The binder covers a mixed surface on the molybdopterin synthase sulfur carrier subunit from Glomeromycetes: a largely hydrophobic patch of strand residues, a neighbouring acidic loop, the edges of nearby helices and the start of the C-terminal tail. The binder is a 119-residue nanobody. All structures and binding effects described here come from prediction rather than measurement.

Target sequence: MSKEITILYFATARDATNVSSEKISLPSQSMSMSLKDLTDLLKKRHEKLVPVLETSLYAINMEYVECDYQSILVKEGDEVAIIPPVSGG

Starting binder sequence: EVQLVESGGGLVKPGGSLRLSCAASGFTLSVYITAWFRQAPGKEREFVSKIYRSGSTYYADSVKGRFTISRDNAKNSLYLQMNSLRAEDTAVYYCARWELSGYIATLIWGQGTLVTVSS

Predicted structure:
């Protein structure tokens, strides 16, 4: 099996990437990567996502991130959702 | 009813400090992710800082090291301590909370308080 995580893009994050989901391969020989390193990778891959991520919340496997995401690890098979606020309010 | 009411804005010289307050009513502040945003004239609202339910904090790069978000659960209030203020910090500052339903996140806003940084 591939060492992959799935990224889900909602609302303006989907607009910024033009996809609703994406598979990201883990670095070779790694079982995980930090949410910070994932964030940096996504910013590099999707330049238009950069401003969107500043106001977005993350959820990992349907649970919203509730702490300093720099130390949080995502592992093979994890689903990471990027959830910006819906405009209009 | 749910309300967020900001206060503490005013006129301050560059390099000065202000502390903004946001009184929450109709809900318990600590069970929501809450934040400060700001809107300068002619610009879109921009994120300033948030505090998670756990108490962890996060800051926009433009305010890191100068601004401190905090929460007083006993007073059901959110605060923004702003130090080393600059002209570019001039804006209406808004208190906000996230309303979360599945993967849908919306923001509930206060009325705003004006901060003017000028000589």
């Amino acid at each position: 099996m591939s060492k992959e995580i799935t990224i889900l893009y909602f609302a303006t994050a989907r607009d910024a990437t033009n996809v609703s989901s994406e598979k990201i391969s883990l670095p070779s020989q790694s079982m995980s990567m930090s949410l910070k390193d994932l964030t940096d990778l996504l910013k590099k891959r999707h330049e238009k996502l950069v401003p969107v991520l500043e106001t977005s919340l993350y959820a990992i496997n349907m649970e919203y991130v509730e702490c300093d995401y720099q130390s949080i690890l995502v592992k093979e098979g994890d689903e990471v959702a990027i959830i910006p606020p819906v405009s209009g309010g | 009813e749910v309300q967020l009411v900001e206060s503490g804005g005013g006129l301050v010289k560059p390099g000065g400090s202000l502390r903004l307050s946001c009184a929450a009513s109709g809900f318990t502040l600590s069970v929501y992710i809450t934040a400060w945003f700001r809107q300068a004239p002619g610009k879109e609202r921009e994120f300033v800082s948030k505090i998670y339910r756990s108490g962890s904090t996060y800051y926009a790069d433009s305010v890191k090291g100068r601004f401190t978000i905090s929460r007083d659960n006993a007073k059901n209030s959110l605060y923004l301590q702003m130090n080393s203020l600059r002209a570019e910090d001039t804006a209406v500052y808004y208190c906000a909370r996230w309303e979360l339903s599945g993967y849908i996140a919306t923001l509930i806003w206060g009325q705003g308080t004006l901060v003017t940084v000028s000589s």

Numbering is sequential along each chain and follows no antibody scheme. In the starting model, the binder's CDR2 lies along target S56 and V65 to Y69, while CDR3 covers the hydrophobic patch and reaches target P85 and V86. Each variant is made from the running best, initially the starting design.

For S30E, I33T and Y52F together, the prediction is that binding is sharply down. Binder position 30 has no stable contact before or after. The smaller threonine at 33 loses target L57, while phenylalanine at 52 keeps target E66 and trades V65 for C67 and Y69. The backbone of binder R53 also loses its hydrogen bond to target E66. The decline cannot be assigned to any one change.

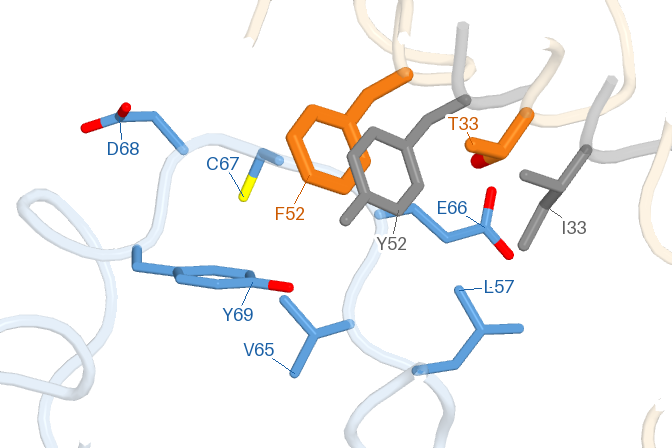
Binder changes Y52F and I33T are shown near target L57 and V65 to Y69, with old side chains gray, new ones orange and target residues blue. The close-ups each come from a single predicted structure, whose polar contacts are dashed; the text follows the consensus of the predictions, so the two can differ.

Once L100Y is made, the modelled interaction with the target is strengthened. In CDR3, tyrosine retains leucine's packing against target L57 and Y64 and adds a hydrogen bond to E66. Binder I33 shifts from target L57 to E66, and binder R53 loses its salt bridge. A polar tip may suit this border between hydrophobic and acidic surface. L100Y is carried forward.

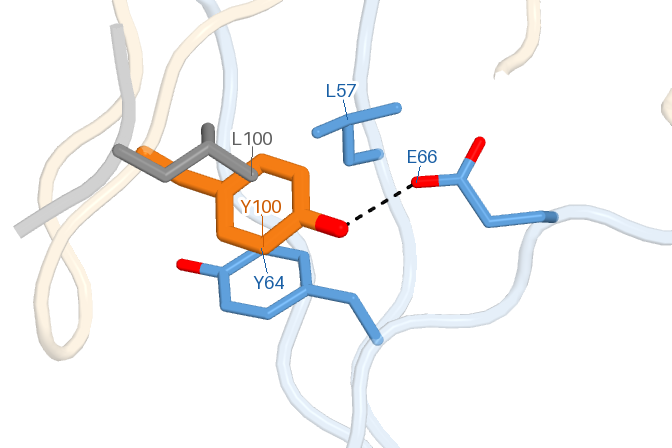
Binder change L100Y is shown with target L57, Y64 and E66.

As a variant of the running best, W98Y is predicted to bind about equally well. Either ring at this CDR3 position rests against target T55 and L57 and hydrogen-bonds to the T55 backbone. Tyrosine also reaches target P85, but hydrogen bonds are both gained and lost elsewhere, perhaps leaving little net effect. Tryptophan stays.

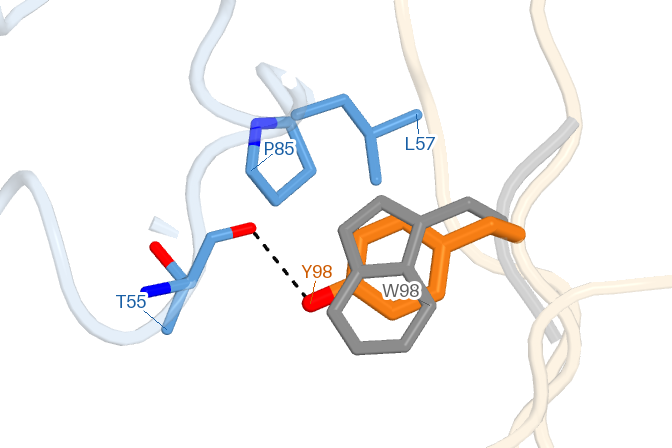
Binder change W98Y is shown with target T55, L57 and P85.

Checked in silico, Y52L looks like a large downgrade in binding. The CDR2 tyrosine lies against target C67 and D68, whereas leucine meets E66, C67 and Y69. Binder I33 and R53 lose backbone hydrogen bonds to target E66, and new polar contacts from binder K50, R53 and S54 apparently fail to compensate. The change is set aside.

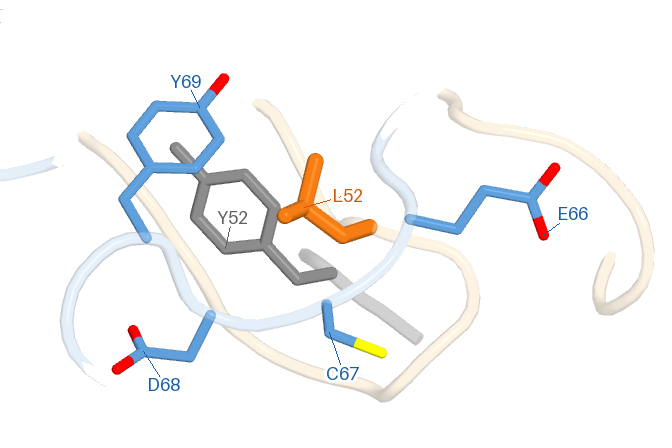
Binder change Y52L is shown with target E66, C67, D68 and Y69.

The computed call for G102D, Y103W and A105L is that binding falls steeply. Beforehand, binder Y103 sits against target F10, M62, A81 and I83, flanked by backbone hydrogen bonds from binder G102 to target Y64 and binder A105 to target V86. The variant cannot be placed reliably, so its contacts are unknown. Three larger side chains may crowd this part of CDR3, and none is kept.

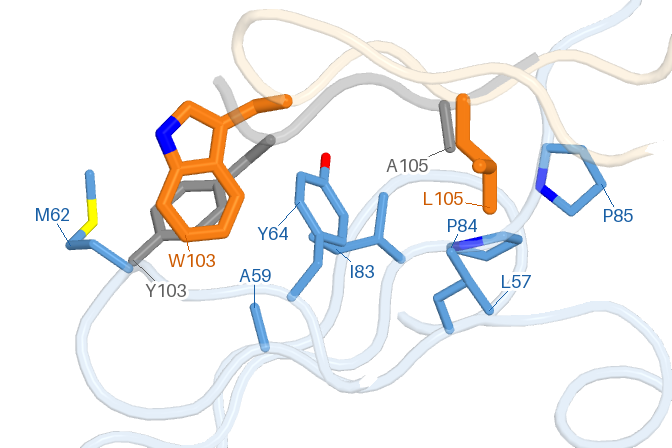
Binder changes Y103W and A105L are shown with target residues including M62, Y64, I83 and P85.

With R53Q in place, the predicted interaction is preserved at about the level of the running best. Glutamine in CDR2 still touches target E66, but the backbone hydrogen bond to that residue and the packing against C67 disappear. These contacts seem dispensable here, and the running best is unchanged.

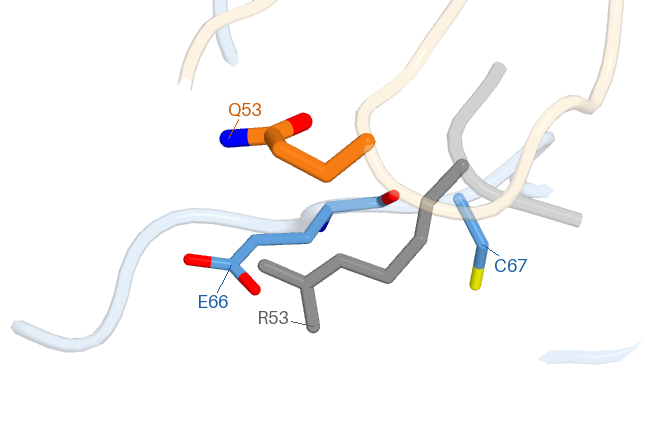
Binder change R53Q is shown with target E66 and C67.

The variant combining I33T, Y100L and I104T is expected to be a much weaker binder. Binder positions 33 and 100 both lose their hydrogen bonds to target E66, while position 104 only grazes target Y64, I83 and V86 with either side chain. Undoing L100Y plausibly contributes, although its share is not isolated. The set is dropped.

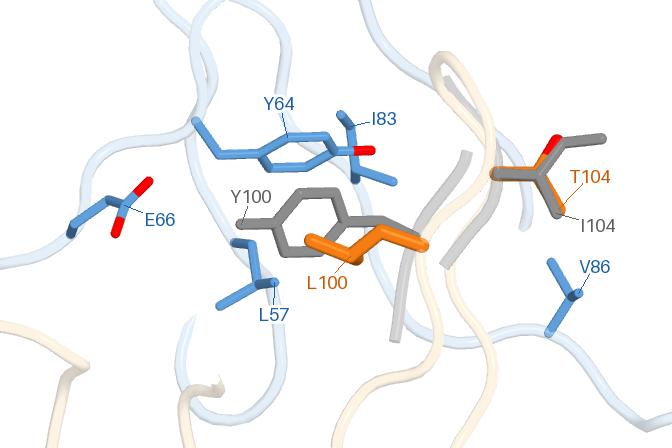
Binder changes Y100L and I104T are shown with target L57, Y64, E66, I83 and V86.

Modelled together, I33T, Y52L and W98Y look like an upgrade in binding. In CDR1, binder position 33 moves from target E66 to L57. Binder L52 meets target E66 and Y69 in place of C67 and D68, and binder Y98 adds target P85. Binder K50 gains hydrogen bonds to target Y69 and the S56 backbone. Since Y52L alone is strongly unfavorable and W98Y alone is neutral, the effects appear to depend on one another, perhaps because the smaller side chains settle against the target as a group. All three are carried forward.

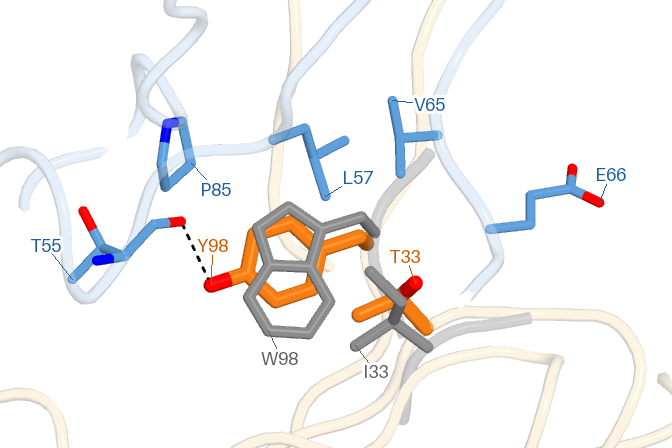
Binder changes W98Y and I33T are shown with target T55, L57, V65, E66 and P85.

For Y98W, the call is that predicted binding is far lower. Tryptophan keeps the contacts with target T55 and L57 but misses P85. Binder T33 also loses target L57, and binder K50 its bond to the target S56 backbone. This reversal shows that tyrosine, which is retained, matters alongside binder T33 and L52, although the two rings are interchangeable alongside I33 and Y52.

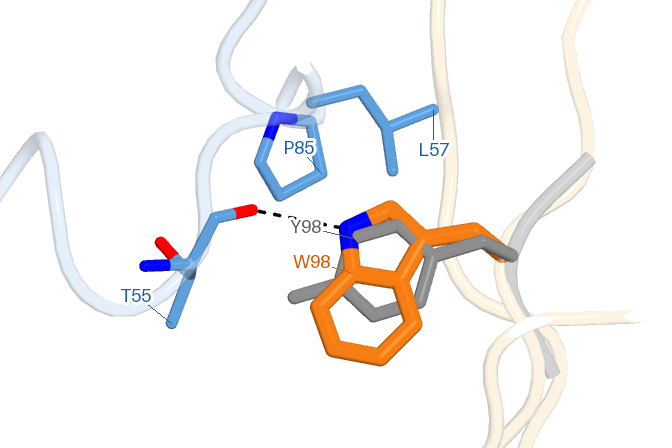
Binder change Y98W is shown with target T55, L57 and P85.

After Y100E, the computed interaction holds roughly steady. In this running best, binder Y100 touches target L57 and Y64 without a hydrogen bond to E66, and glutamate touches the same pair. Its methylene groups may provide enough packing to stand in for the ring. Tyrosine remains.

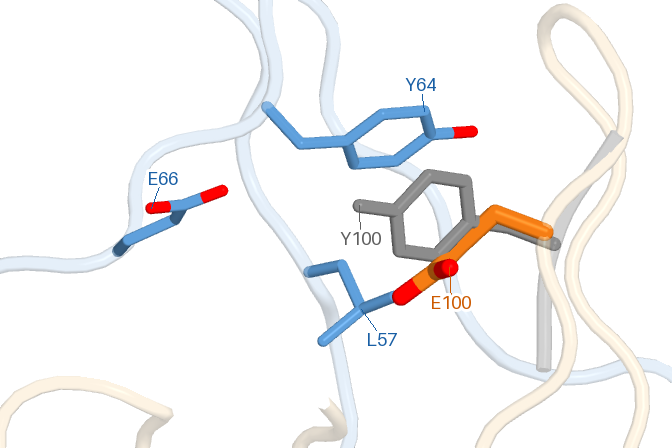
Binder change Y100E is shown with target L57, Y64 and E66.

Relative to the running best, S56V is a weaker binder in the predictions. This CDR2 serine lies against target D68 and hydrogen-bonds to its backbone, whereas valine keeps only the packing. The backbone bond between binder S54 and target E66 also goes, as does some packing by binder T33 and L52. The hydroxyl probably helps seat the loop, and serine is kept.

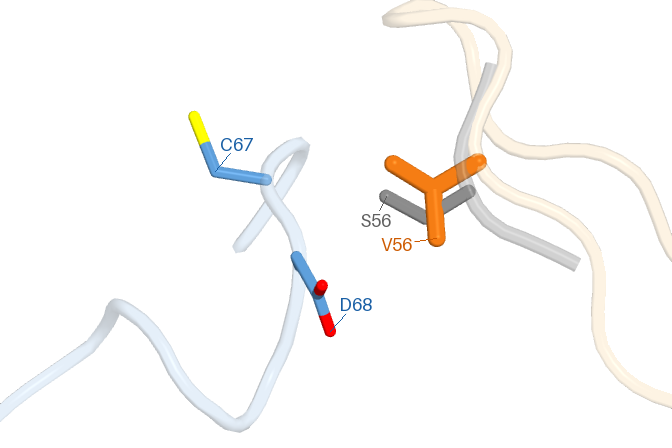
Binder change S56V is shown with target C67 and D68.

Checked in silico on the current running best, R53Q looks like an improvement in binding. Glutamine stays against target E66 without arginine's salt bridge, and binder L52 gains contact with target C67. Closer packing of that leucine may outweigh the lost charge pair, which would fit the neutral result of R53Q when binder position 52 is tyrosine. R53Q is carried forward.

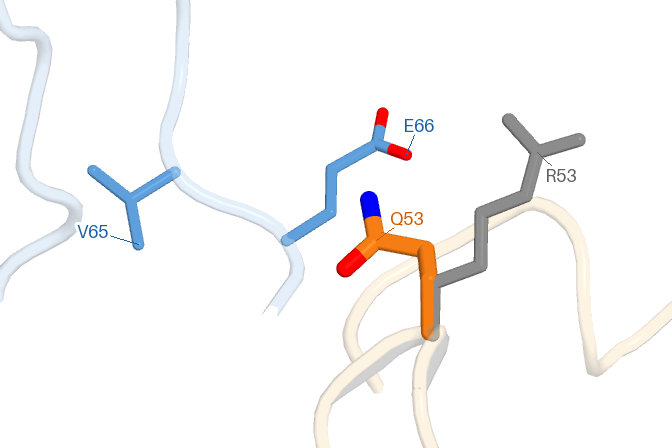
Binder change R53Q is shown with target V65 and E66.

The prediction for Y98N is that binding drops sharply. Binder Y98 spans target T55, L57 and P85 and hydrogen-bonds to the T55 backbone. No dependable bound arrangement emerges with asparagine, which is probably too short and polar to cover the same surface. The change is discarded.

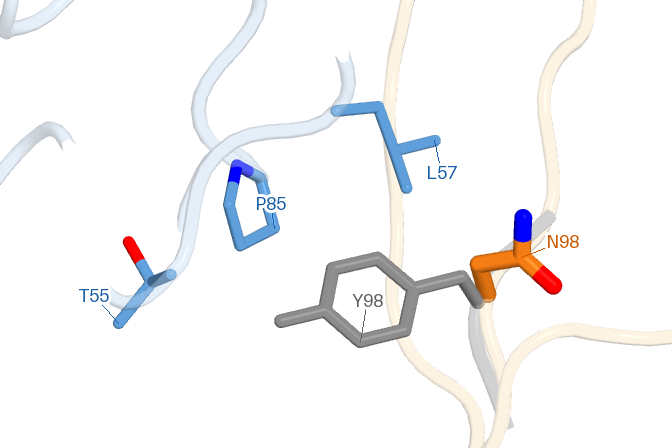
Binder change Y98N is laid onto the earlier design's pose, beside target T55, L57 and P85.

Once Q53H is made, the modelled interaction is undermined. Histidine touches target E66 just as glutamine does, so the contacts do not explain the decline. Glutamine stays.

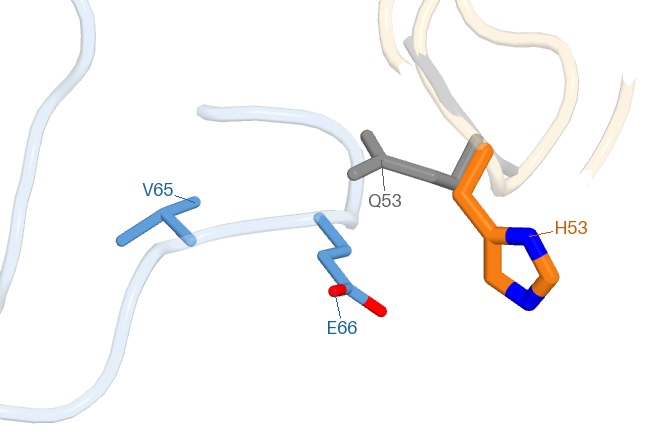
Binder change Q53H is shown with target V65 and E66.

As a variant of the running best that now carries Q53, Y100E is predicted to be a similarly effective binder. Tyrosine here contacts only target Y64, while glutamate reaches both Y64 and L57. The position seems to tolerate a negative charge despite the acidic loop nearby, but the change is not adopted.

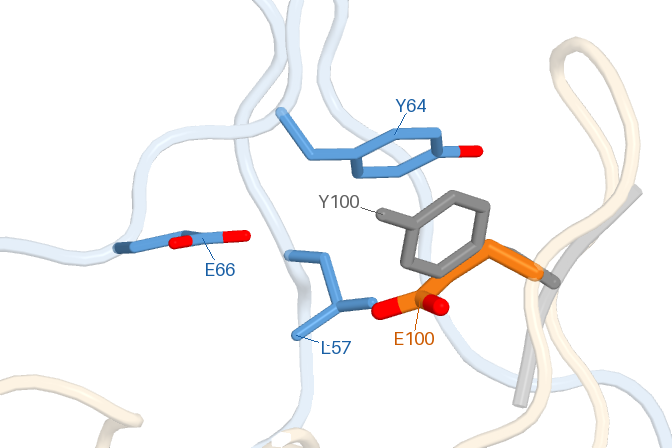
Binder change Y100E is shown with target L57, Y64 and E66.

Evaluated computationally, Y59H looks neutral for binding. This CDR2 tyrosine only brushes target E54, and histidine makes no persistent contact, as befits a position at the margin of the interface. The running best is unchanged.

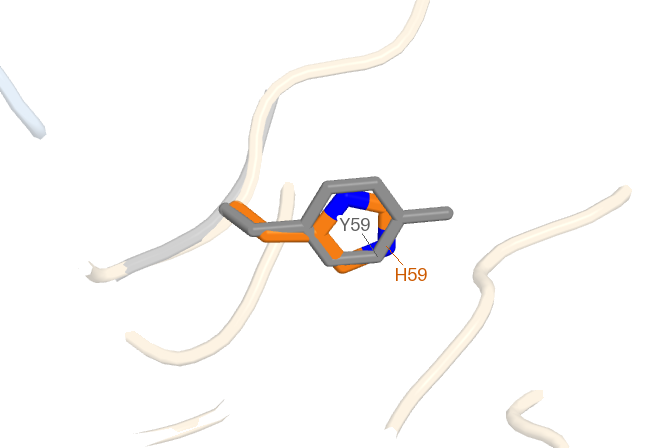
Binder change Y59H is shown with no target residue close enough to be drawn.

For Y103K, the computed call is that binding is down by a wide margin. Of the target residues around the tyrosine, F10, M62, A81 and I83, lysine keeps only F10. Binder S56 also loses its hydrogen bond to the target D68 backbone. A flexible, charged chain is probably a poor substitute for a broad ring on this hydrophobic patch, and tyrosine is retained.

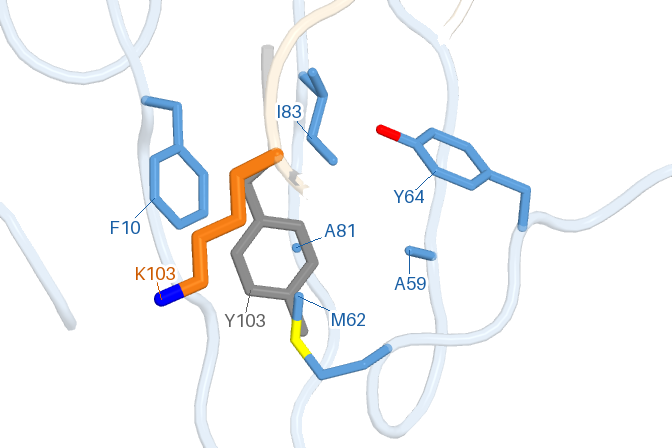
Binder change Y103K is shown with target F10, A59, M62, Y64, A81 and I83.

The best design overall carries I33T, Y52L, R53Q, W98Y and L100Y, and is predicted to bind far better than the starting design.

Final binder sequence: EVQLVESGGGLVKPGGSLRLSCAASGFTLSVYTTAWFRQAPGKEREFVSKILQSGSTYYADSVKGRFTISRDNAKNSLYLQMNSLRAEDTAVYYCARYEYSGYIATLIWGQGTLVTVSS

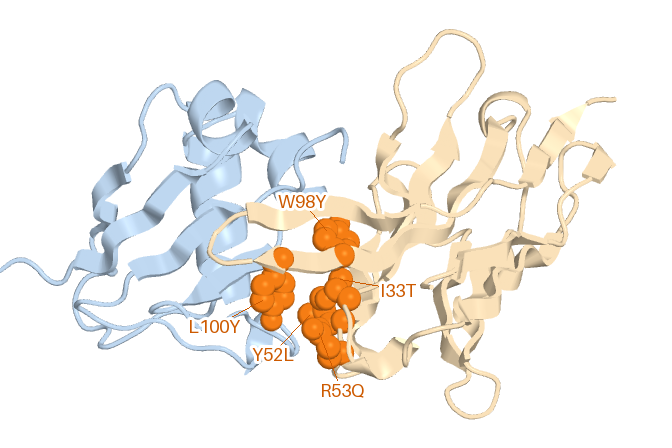
The whole final complex is shown with the target pale blue, the binder pale orange and the side chains that differ from the start as orange spheres.

On the hydrophobic side of this target, the predictions favor two CDR3 tyrosines. Binder Y103 covers target F10, M62, A81 and I83, between backbone hydrogen bonds from binder G102 and A105. Binder Y98 links target T55, L57 and P85, and its advantage appears in company with the compact binder residues T33 and L52, so those three are best treated as a set. Binder position 100, against target Y64, is more permissive: tyrosine improves on leucine, and glutamate matches tyrosine in later backgrounds.

Along the acidic loop, the predictions favor close packing and hydrogen bonds, many of them to the target backbone. Binder K50, S54, S56 and Y58 supply the bonds in and around this stretch, and binder L52 packs against target E66, C67 and Y69. Beside that leucine, neutral glutamine at binder position 53 is preferred to histidine and even to a salt-bridging arginine. The binder changes to avoid are lysine at 103, enlarging 102, 103 and 105 together, asparagine at 98, valine in place of the small hydroxyl side chain at 56, and leucine at 52 while tryptophan occupies 98.